Researcher: The target is an immunity protein 52 domain-containing protein from Cystobacterineae: MSETYYAGCYWLARSEPVEACAQRLASFIQQLGPLEPTWNRWHQAAANFEKARKRQIQPDEATLAKLMKSKAHRFMDRSSFWLWAGENEEETSGTHGFCGSASPHSPSVCVVTTGSRGSVGERLVTAPVLTEVMRAMALAWEPEVGIATSHAHLEQIKVDQFSSPGTFVGWVMYFADFRGPVPPLPAPVQVEHIPDRGTLITLTPEKFTVSNPAHVALAADVQARLQEAGLLKPLRPWGTGAPQSG
The starting design is a 91-residue minibinder: MADIVVKVKIEKYGGYYTISIKIYDLKTGDEIKIDNPHVSQSIEDVINYLKEIKEYGEKEKDVEVRIFYNGGKEIDIDDLIKKLEEELKKQ

In silico complex, binder last:
């Protein structure tokens, strides 16, 4: 088993104070809890699993704000986080990212790593779970774009084209409303609009894998349709037509 | 002496770049790794982001910024900026 998976969401140049970033992260973590049992017990990441296991935290706003204000979690005008979940080293999963930067040259991000090994990986790497992770990302982070797919699929795309967030497709996708309307997509693609946010797209209810030619062909078909509709483009600085954040 | 070391790793991949950041707290030994492996940046964005990072490193007395380029070799930030600006002109 070597194909690994991730979910990420991205936005650009949306300045936010640490407290707002902590509020978004707390909301995100709260929404993850029902999806996976191990996502109800979180730890600060450390040099190794043994050390991280001893650094359990409660992921409420106040605790996260204090953590994210520390020098180790600040880089320029960015607030960072890196949290682990799991009961053993082989089944570790987590979330990490940067939030709050006004810089137009490097986006803010939230990534979920699925751990891909053992029973935790098998539970996480499914269309229902990854779709709900992306929904939680849309609700908590208000990103411009999001994608969940395999690293192997991403590597295939990088060989053939420039891979910037928002310019390629994956197993699960999210596009904010200001990116434009989603065109009709072929079966079995599922399309759902999230009020006041954007559109959630899931290519297949099966586990997406590069070893399945039908999956790769479907991704290519959806790529062409979204490209023609003008949805596949680089991130743009927040506030150039983007919705106001609350 | 710095309390925090920030290592910025830049890798070229075809016509674009990826940036990885690691933050080390020298007092506690804590490490924060923030990868954006799915964010490819244009040469112009990388140049401008390096200029922002340079300004940050000059302003923050207790932070040391170290830059690594292609294959993990440490490089002076001004040298890398100049190298990339020259590469951009060849386009």
């Amino acid at each position: 088993m070597s194909e690994t998976y991730y979910a990420g969401c991205y936005w650009l140049a949306r300045s936010e104070p640490v407290e707002a970033c902590a509020q978004r992260l707390a909301s995100f973590i709260q929404q993850l809890g029902p999806l996976e049992p191990t996502w109800n017990r979180w730890h600060q990441a450390a040099a190794n699993f043994e050390k991280a296991r001893k650094r359990q935290i409660q992921p409420d706003e106040a605790t996260l704000a204090k953590l994210m204000k520390s020098k180790a979690h600040r880089f320029m005008d960015r607030s960072s986080f890196w949290l682990w979940a799991g009961e053993n080293e082989e089944e570790t999963s987590g979330t990490h990212g940067f939030c709050g930067s006004a810089s137009p040259h490097s986006p803010s991000v939230c990534v979920v790593t699925t751990g891909s090994r053992g029973s935790v990986g098998e539970r996480l790497v499914t269309a229902p779970v990854l779709t709900e992770v992306m929904r939680a990302m849309a609700l908590a982070w208000e990103p411009e774009v999001g994608i969940a797919t395999s690293h192997a699929h991403l590597e295939q795309i990088k060989v053939d084209q420039f891979s910037s967030p928002g310019t390629f497709v994956g197993w699960v996708m999210y596009f904010a409303d200001f990116r434009g309307p989603v065109p009709p997509l072929p079966a079995p693609v599922q399309v759902e609009h999230i009020p006041d946010r954007g559109t959630l797209i899931t290519l297949t209810p099966e586990k997406f894998t590069v070893s399945n030619p039908a999956h790769v062909a479907l991704a290519a078909d959806v790529q062409a349709r979204l490209q023609e509709a003008g949805l596949l483009k680089p991130l743009r600085p927040w506030g150039t037509g983007a919705p106001q954040s609350g | 002496m710095a309390d925090i070391v920030v290592k910025v790793k830049i890798e070229k991949y075809g016509g674009y770049y990826t940036i990885s950041i690691k933050i080390y707290d020298l007092k506690t030994g804590d490490e924060i790794k923030i990868d954006n492996p799915h964010v490819s940046q244009s040469i112009e964005d990388v140049i401008n982001y390096l200029k922002e990072i340079k300004e940050y490193g000059e302003k923050e007395k207790d932070v040391e910024v170290r830059i690594f380029y292609n294959g993990g070799k440490e490089i002076d930030i001004d040298d890398l900026i100049k190298k990339l600006e020259e590469e951009l002109k060849k386009q």
How does it sit?

Modeller: Its third strand lies against target Trp82, Gly97 and Phe98, and the following loop reaches target Tyr6, Tyr10 and Phe162. Its helix covers target Phe75, Met76 and His105. All structures and outcomes here are computed, with no measurements behind them.

Researcher: The first trial is Y13R+D45N+E52P. Binder strand residue Tyr13 touches target Lys158, while helix residues Asp45 and Glu52 hydrogen-bond to target His105 and Ser103. Should this bind worse than the start?

Modeller: Yes, it is predicted to. Arg13 pairs with target Glu155, but both hydrogen bonds disappear, and proline may distort the helix.

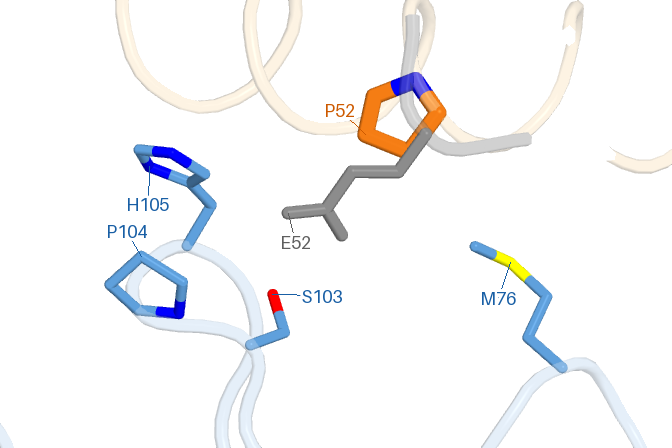
E52P near target Met76 and Ser103, with the old side chain gray, the new one orange and target residues blue. These views use one predicted model apiece and draw its polar contacts as dashes; the discussion ignores those that don't recur across predictions.

Researcher: P37D+S40Y+D45L changes Asp45 and loop residues Pro37 and Ser40, which hydrogen-bond to target Lys158 and Ser163. Does it bind less well?

Modeller: Yes, less well, as modelled. Tyr40 rests on target Leu154 and Lys158, but Asp37 finds no stable partner. All three positions lose their hydrogen bonds, which the new packing probably cannot offset.

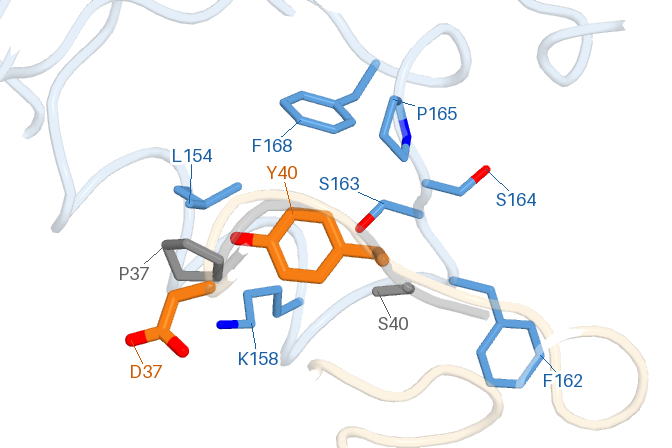
S40Y and P37D near target Leu154, Lys158 and Ser163.

Researcher: In the binder's helix, Tyr49 touches target Met76, His105 and Ser106 and hydrogen-bonds to target Arg78; Ile53 meets target Phe75 and Met76. Does Y49F+I53L bind less or more avidly?

Modeller: More avidly, by prediction, so it becomes the running best. Phe49 keeps only target Ser106, and Leu53 only target Phe75, while binder Tyr16 gains target Pro165 and Phe168. This largely nonpolar patch may prefer a ring without a hydroxyl, though neither substitution is isolated.

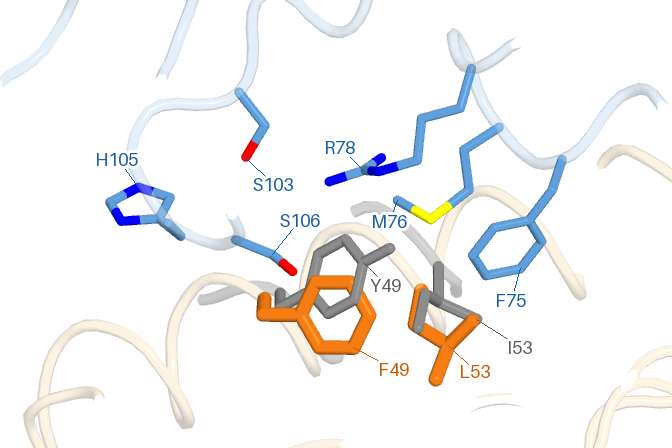
Y49F and I53L near target Phe75, Arg78 and Ser106.

Researcher: Does D45S+L53M, at the helix positions facing target His105 and Phe75, leave affinity intact?

Modeller: No, predicted affinity drops. Met53 adds target Met76, but Ser45 touches target His105 without a hydrogen bond. That loss or methionine's flexibility could be responsible.

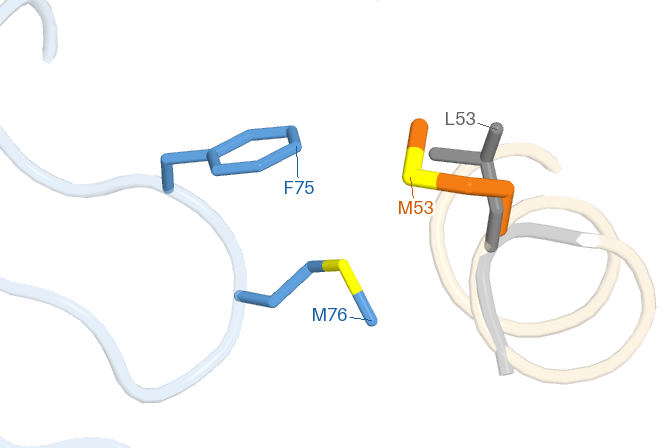
L53M beside target Phe75 and Met76.

Researcher: Binder strand residue Asp30 forms salt bridges with target Lys51 and Arg55, loop residue Asp35 bonds through its backbone to target His96, and Leu53 touches target Phe75. Should D30Y+D35Y+L53Y be avoided?

Modeller: Yes, computed binding drops. Tyr30 hydrogen-bonds to target Arg55, Tyr35 reaches target Pro107 and Val109, and Tyr53 adds target Met76. Losing the salt bridges, the backbone bond and some third-strand packing probably outweighs this.

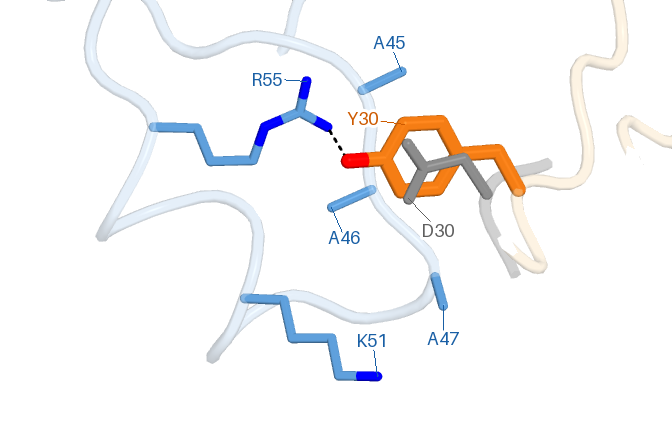
D30Y near target Ala46, Lys51 and Arg55.

Researcher: V39L+D45K+D62E changes Asp45 and two loop residues: Val39, on target Tyr10, and Asp62, paired with target Lys71. Should it bind worse than the running best?

Modeller: Yes, the prediction is worse, although Leu39 reaches further, to target Pro107, Thr167 and Leu235, and Glu62 keeps the salt bridge. Lys45 bonds to the backbone of target Pro104 instead of His105, and binder Gln41 also loses its bond to that histidine, a plausible cost.

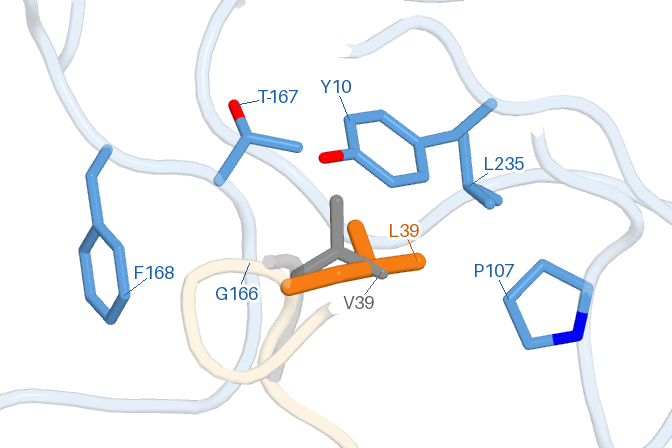
V39L near target Tyr10, Pro107 and Leu235.

Researcher: Binder strand residue Ile34 lies on target His96, Gly97 and Phe98, and loop residue Asn36 only grazes the target. Does I34V+N36M bind less well?

Modeller: No, about as well in the predictions, and it is not carried forward. Val34 keeps the same partners, and Met36 settles on target Pro107 and Val109, with no evident net benefit.

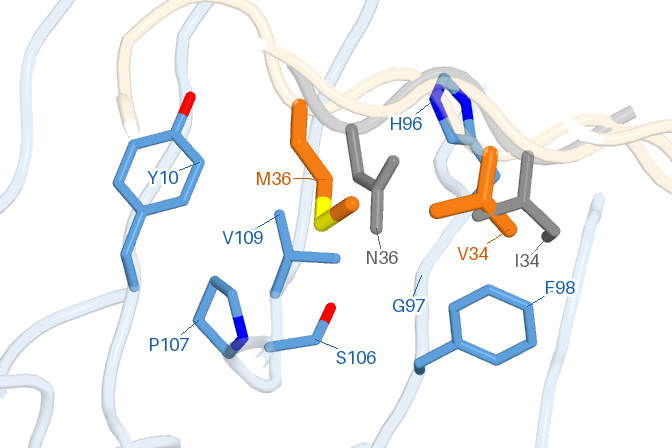
I34V and N36M near target Phe98, Pro107 and Val109.

Researcher: T28F+K33I+D45N changes Asp45, loop residue Thr28, whose backbone bonds to target Lys51, and strand residue Lys33, on target Trp82. Does it bind less or more avidly?

Modeller: Less avidly, as computed. Ile33 keeps target Trp82 and adds a backbone bond to target His96, but Phe28 and Asn45 lose their predecessors' hydrogen bonds, which may matter more.

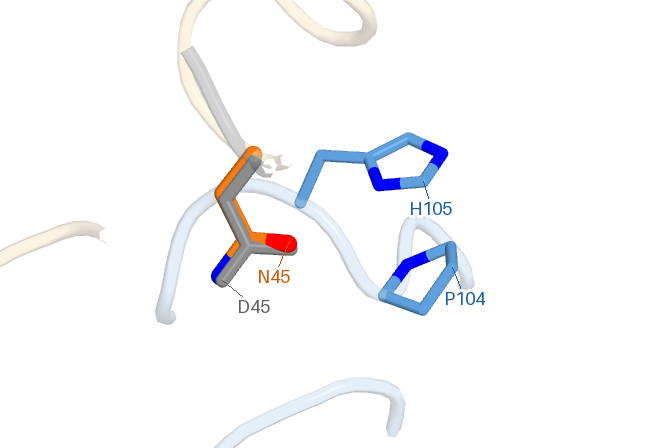
D45N beside target Pro104 and His105.

Researcher: In the binder's strands, Ile23 touches target Phe75 and Phe98, and Glu31 target Trp82; Glu52 bonds to target Ser103. Does I23R+E31K+E52H leave affinity intact?

Modeller: No, modelled affinity drops. Lys31 keeps its partner, but Arg23 trades the aromatic rings for target backbone bonds, and His52 loses the serine bond. A charge probably suits that hydrophobic patch poorly.

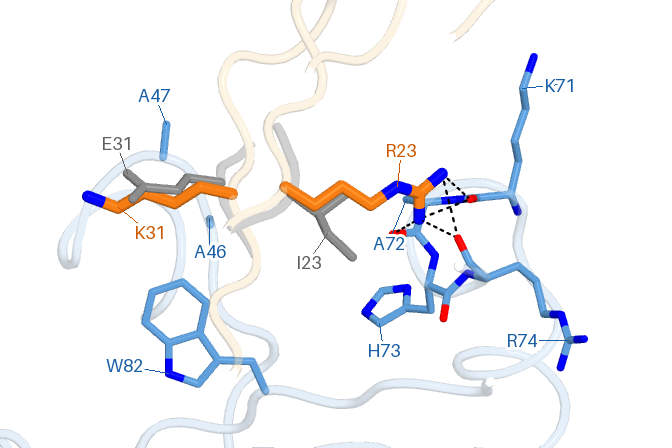
I23R and E31K near target Lys71, Ala72 and Trp82.

Researcher: Binder strand residue Ile21 touches target Phe75 and Phe98; Ile32, target Ala72, His73 and Trp82; and Ile34, target His96 through Phe98. Should I21V+I32V+I34V be avoided?

Modeller: No, it boosts predicted binding and becomes the running best. Val21 and Val34 keep their partners, Val32 exchanges target Ala72 for Phe81, and binder Glu31 bonds to the backbone of target Ala47. Smaller side chains that favor strands may let the sheet settle better.

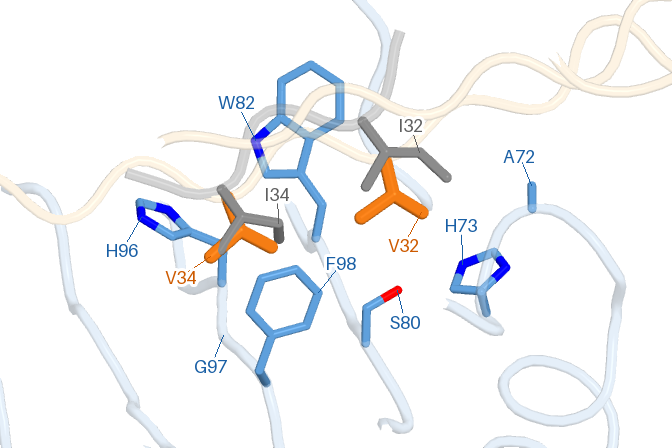
I34V and I32V near target His73, Trp82 and Phe98.

Researcher: Binder Lys33 rests on target Trp82, and Pro37 now on target Tyr6. Should K33G+P37K bind worse?

Modeller: Yes, it is expected to. Gly33 scarcely reaches the tryptophan, and Lys37 swaps the tyrosine for a backbone bond to target Lys158. Lost packing and a looser backbone are likely causes.

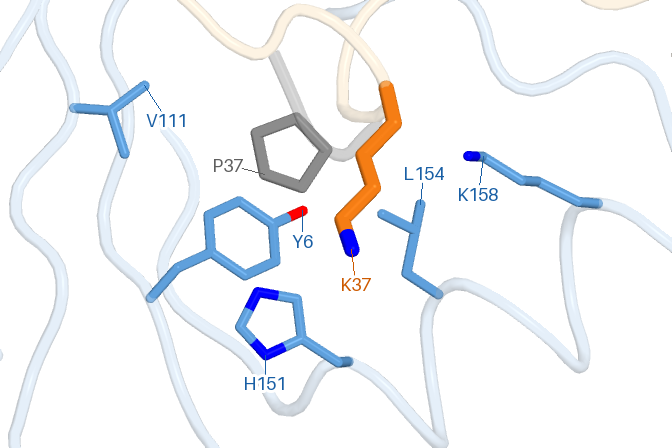
P37K near target Tyr6 and Lys158.

Researcher: Binder Tyr13 touches target Lys158, and Glu31 target Ala46, Ala47 and Trp82; loop residue His38 hydrogen-bonds to target Tyr6 and Tyr10. Does Y13N+E31M+H38F bind less well?

Modeller: No, about as well by prediction, so the running best stands. Asn13 and Met31 keep their neighbors, and Phe38 leaves the tyrosines, lying against target Leu154, Pro165 and Phe168. Packing may compensate for the hydrogen bonds lost at positions 31 and 38.

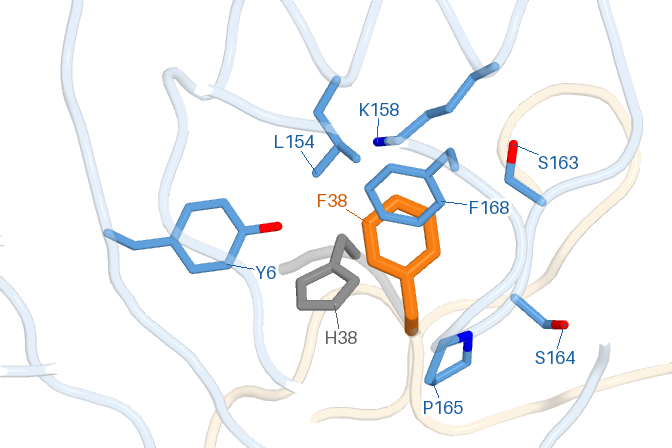
H38F near target Tyr6, Leu154 and Phe168.

Researcher: In the binder's strands, Val6 meets target Phe75, Asp25 skims target Lys71 and Ala72, and Lys33 meets target Trp82. Does V6I+D25S+K33E bind less or more avidly?

Modeller: About equally, as modelled, and it is not kept. Ile6 and Glu33 retain their partners, and Ser25 stays marginal. The tryptophan seems to accept a long side chain of either charge.

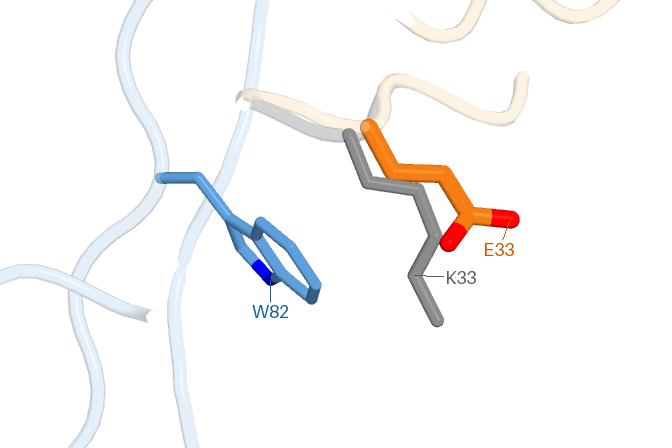
K33E beside target Trp82.

Researcher: In the binder's loops, Gly15 brushes target Gln161, Asn36 touches target Val109, and His38 bonds to both target tyrosines. Does G15N+N36M+H38G leave affinity intact?

Modeller: Predicted affinity actually increases, making this the running best. Asn15 has no lasting contact, Met36 stays on target Val109, and Gly38 gives up histidine's bonds and packing. Those contacts do not explain the gain, but glycine may let the loop relax, since binder Pro37 gains a backbone bond to target Tyr10.

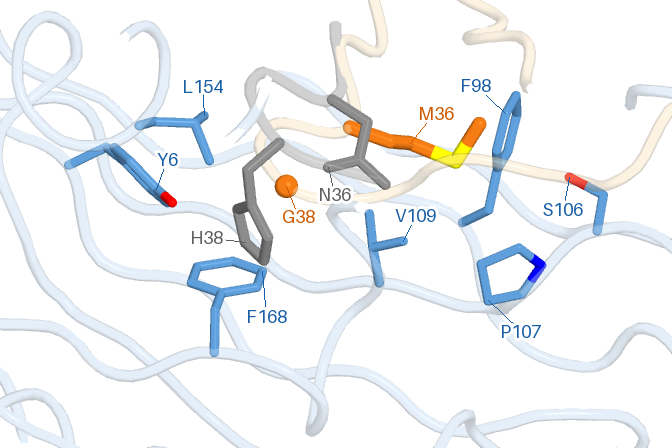
H38G and N36M near target Tyr6, Val109 and Phe168.

Researcher: Binder Met36 sits on target Val109, and helix residues Leu53 and Tyr56 both now touch target Phe75 and Met76. Should M36Y+L53W+Y56L be avoided?

Modeller: Yes, computed binding drops. Tyr36 adds target Tyr10 and Pro107, Trp53 adds target Phe98, and Leu56 keeps its partners. However, binder Val6 and Val21 lose their contacts with the target phenylalanines, suggesting that tryptophan crowds them out.

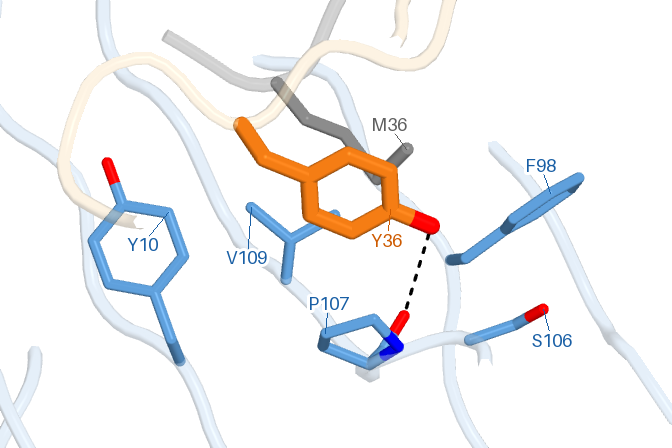
M36Y near target Tyr10, Pro107 and Val109.

Researcher: Binder loop residue Gln41 and helix residue Asp45 hydrogen-bond to target His105, and Asp62 pairs with target Lys71. Should Q41Y+D45Q+D62Y bind worse?

Modeller: No, the prediction is about the same, and the running best stays. All three interactions disappear, but Tyr41 hydrogen-bonds to target Ser106 and lies against target Pro107, perhaps compensating.

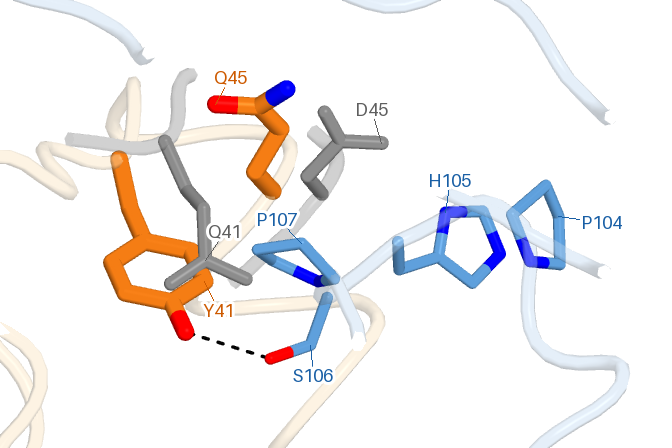
Q41Y and D45Q near target His105, Ser106 and Pro107.

Researcher: Which design is best overall?

Modeller: The one carrying Y49F+I53L, I21V+I32V+I34V and G15N+N36M+H38G. It is predicted to bind far better than the start, with a confidently modelled interface: MADIVVKVKIEKYGNYYTISVKIYDLKTGDEVKVDMPGVSQSIEDVINFLKELKEYGEKEKDVEVRIFYNGGKEIDIDDLIKKLEEELKKQ

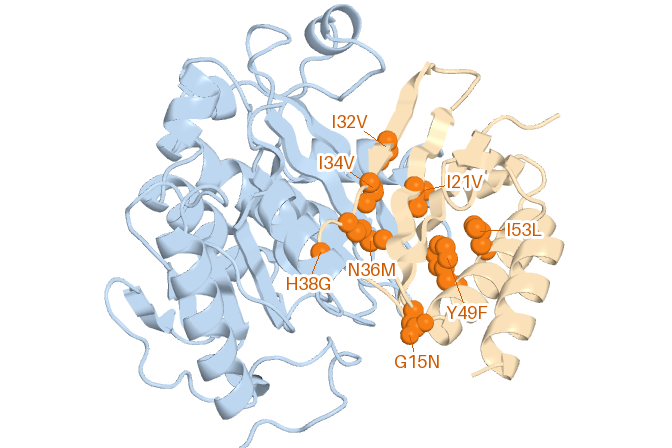
The final complex, with the target pale blue, the binder pale orange and side chains that differ from the start as orange spheres.

Researcher: What does this target want from a binder?

Modeller: The predictions favor moderately sized hydrophobic side chains around target Phe75, Met76, Trp82 and Phe98: valines at binder positions 21, 32 and 34, with Ile23, Phe49 and Leu53, flanked by Tyr56 and a long side chain at 33. In the binder's loop they favor Met36, Pro37 and Gly38 together. Polar links surround this core, with binder Asp30, Ser40, Asp45 and Glu52 meeting target Arg55, Ser163, His105 and Ser103 respectively.

They disfavor designs with large aromatics at binder position 53, arginine at 23, glycine at 33, or replacements of Pro37 or Glu52. Replacing Asp45 accompanies weaker predicted binding except in Q41Y+D45Q+D62Y. Because the substitutions come in groups, these preferences are inferences, but added contacts often fail to help when existing hydrogen bonds or packing are lost.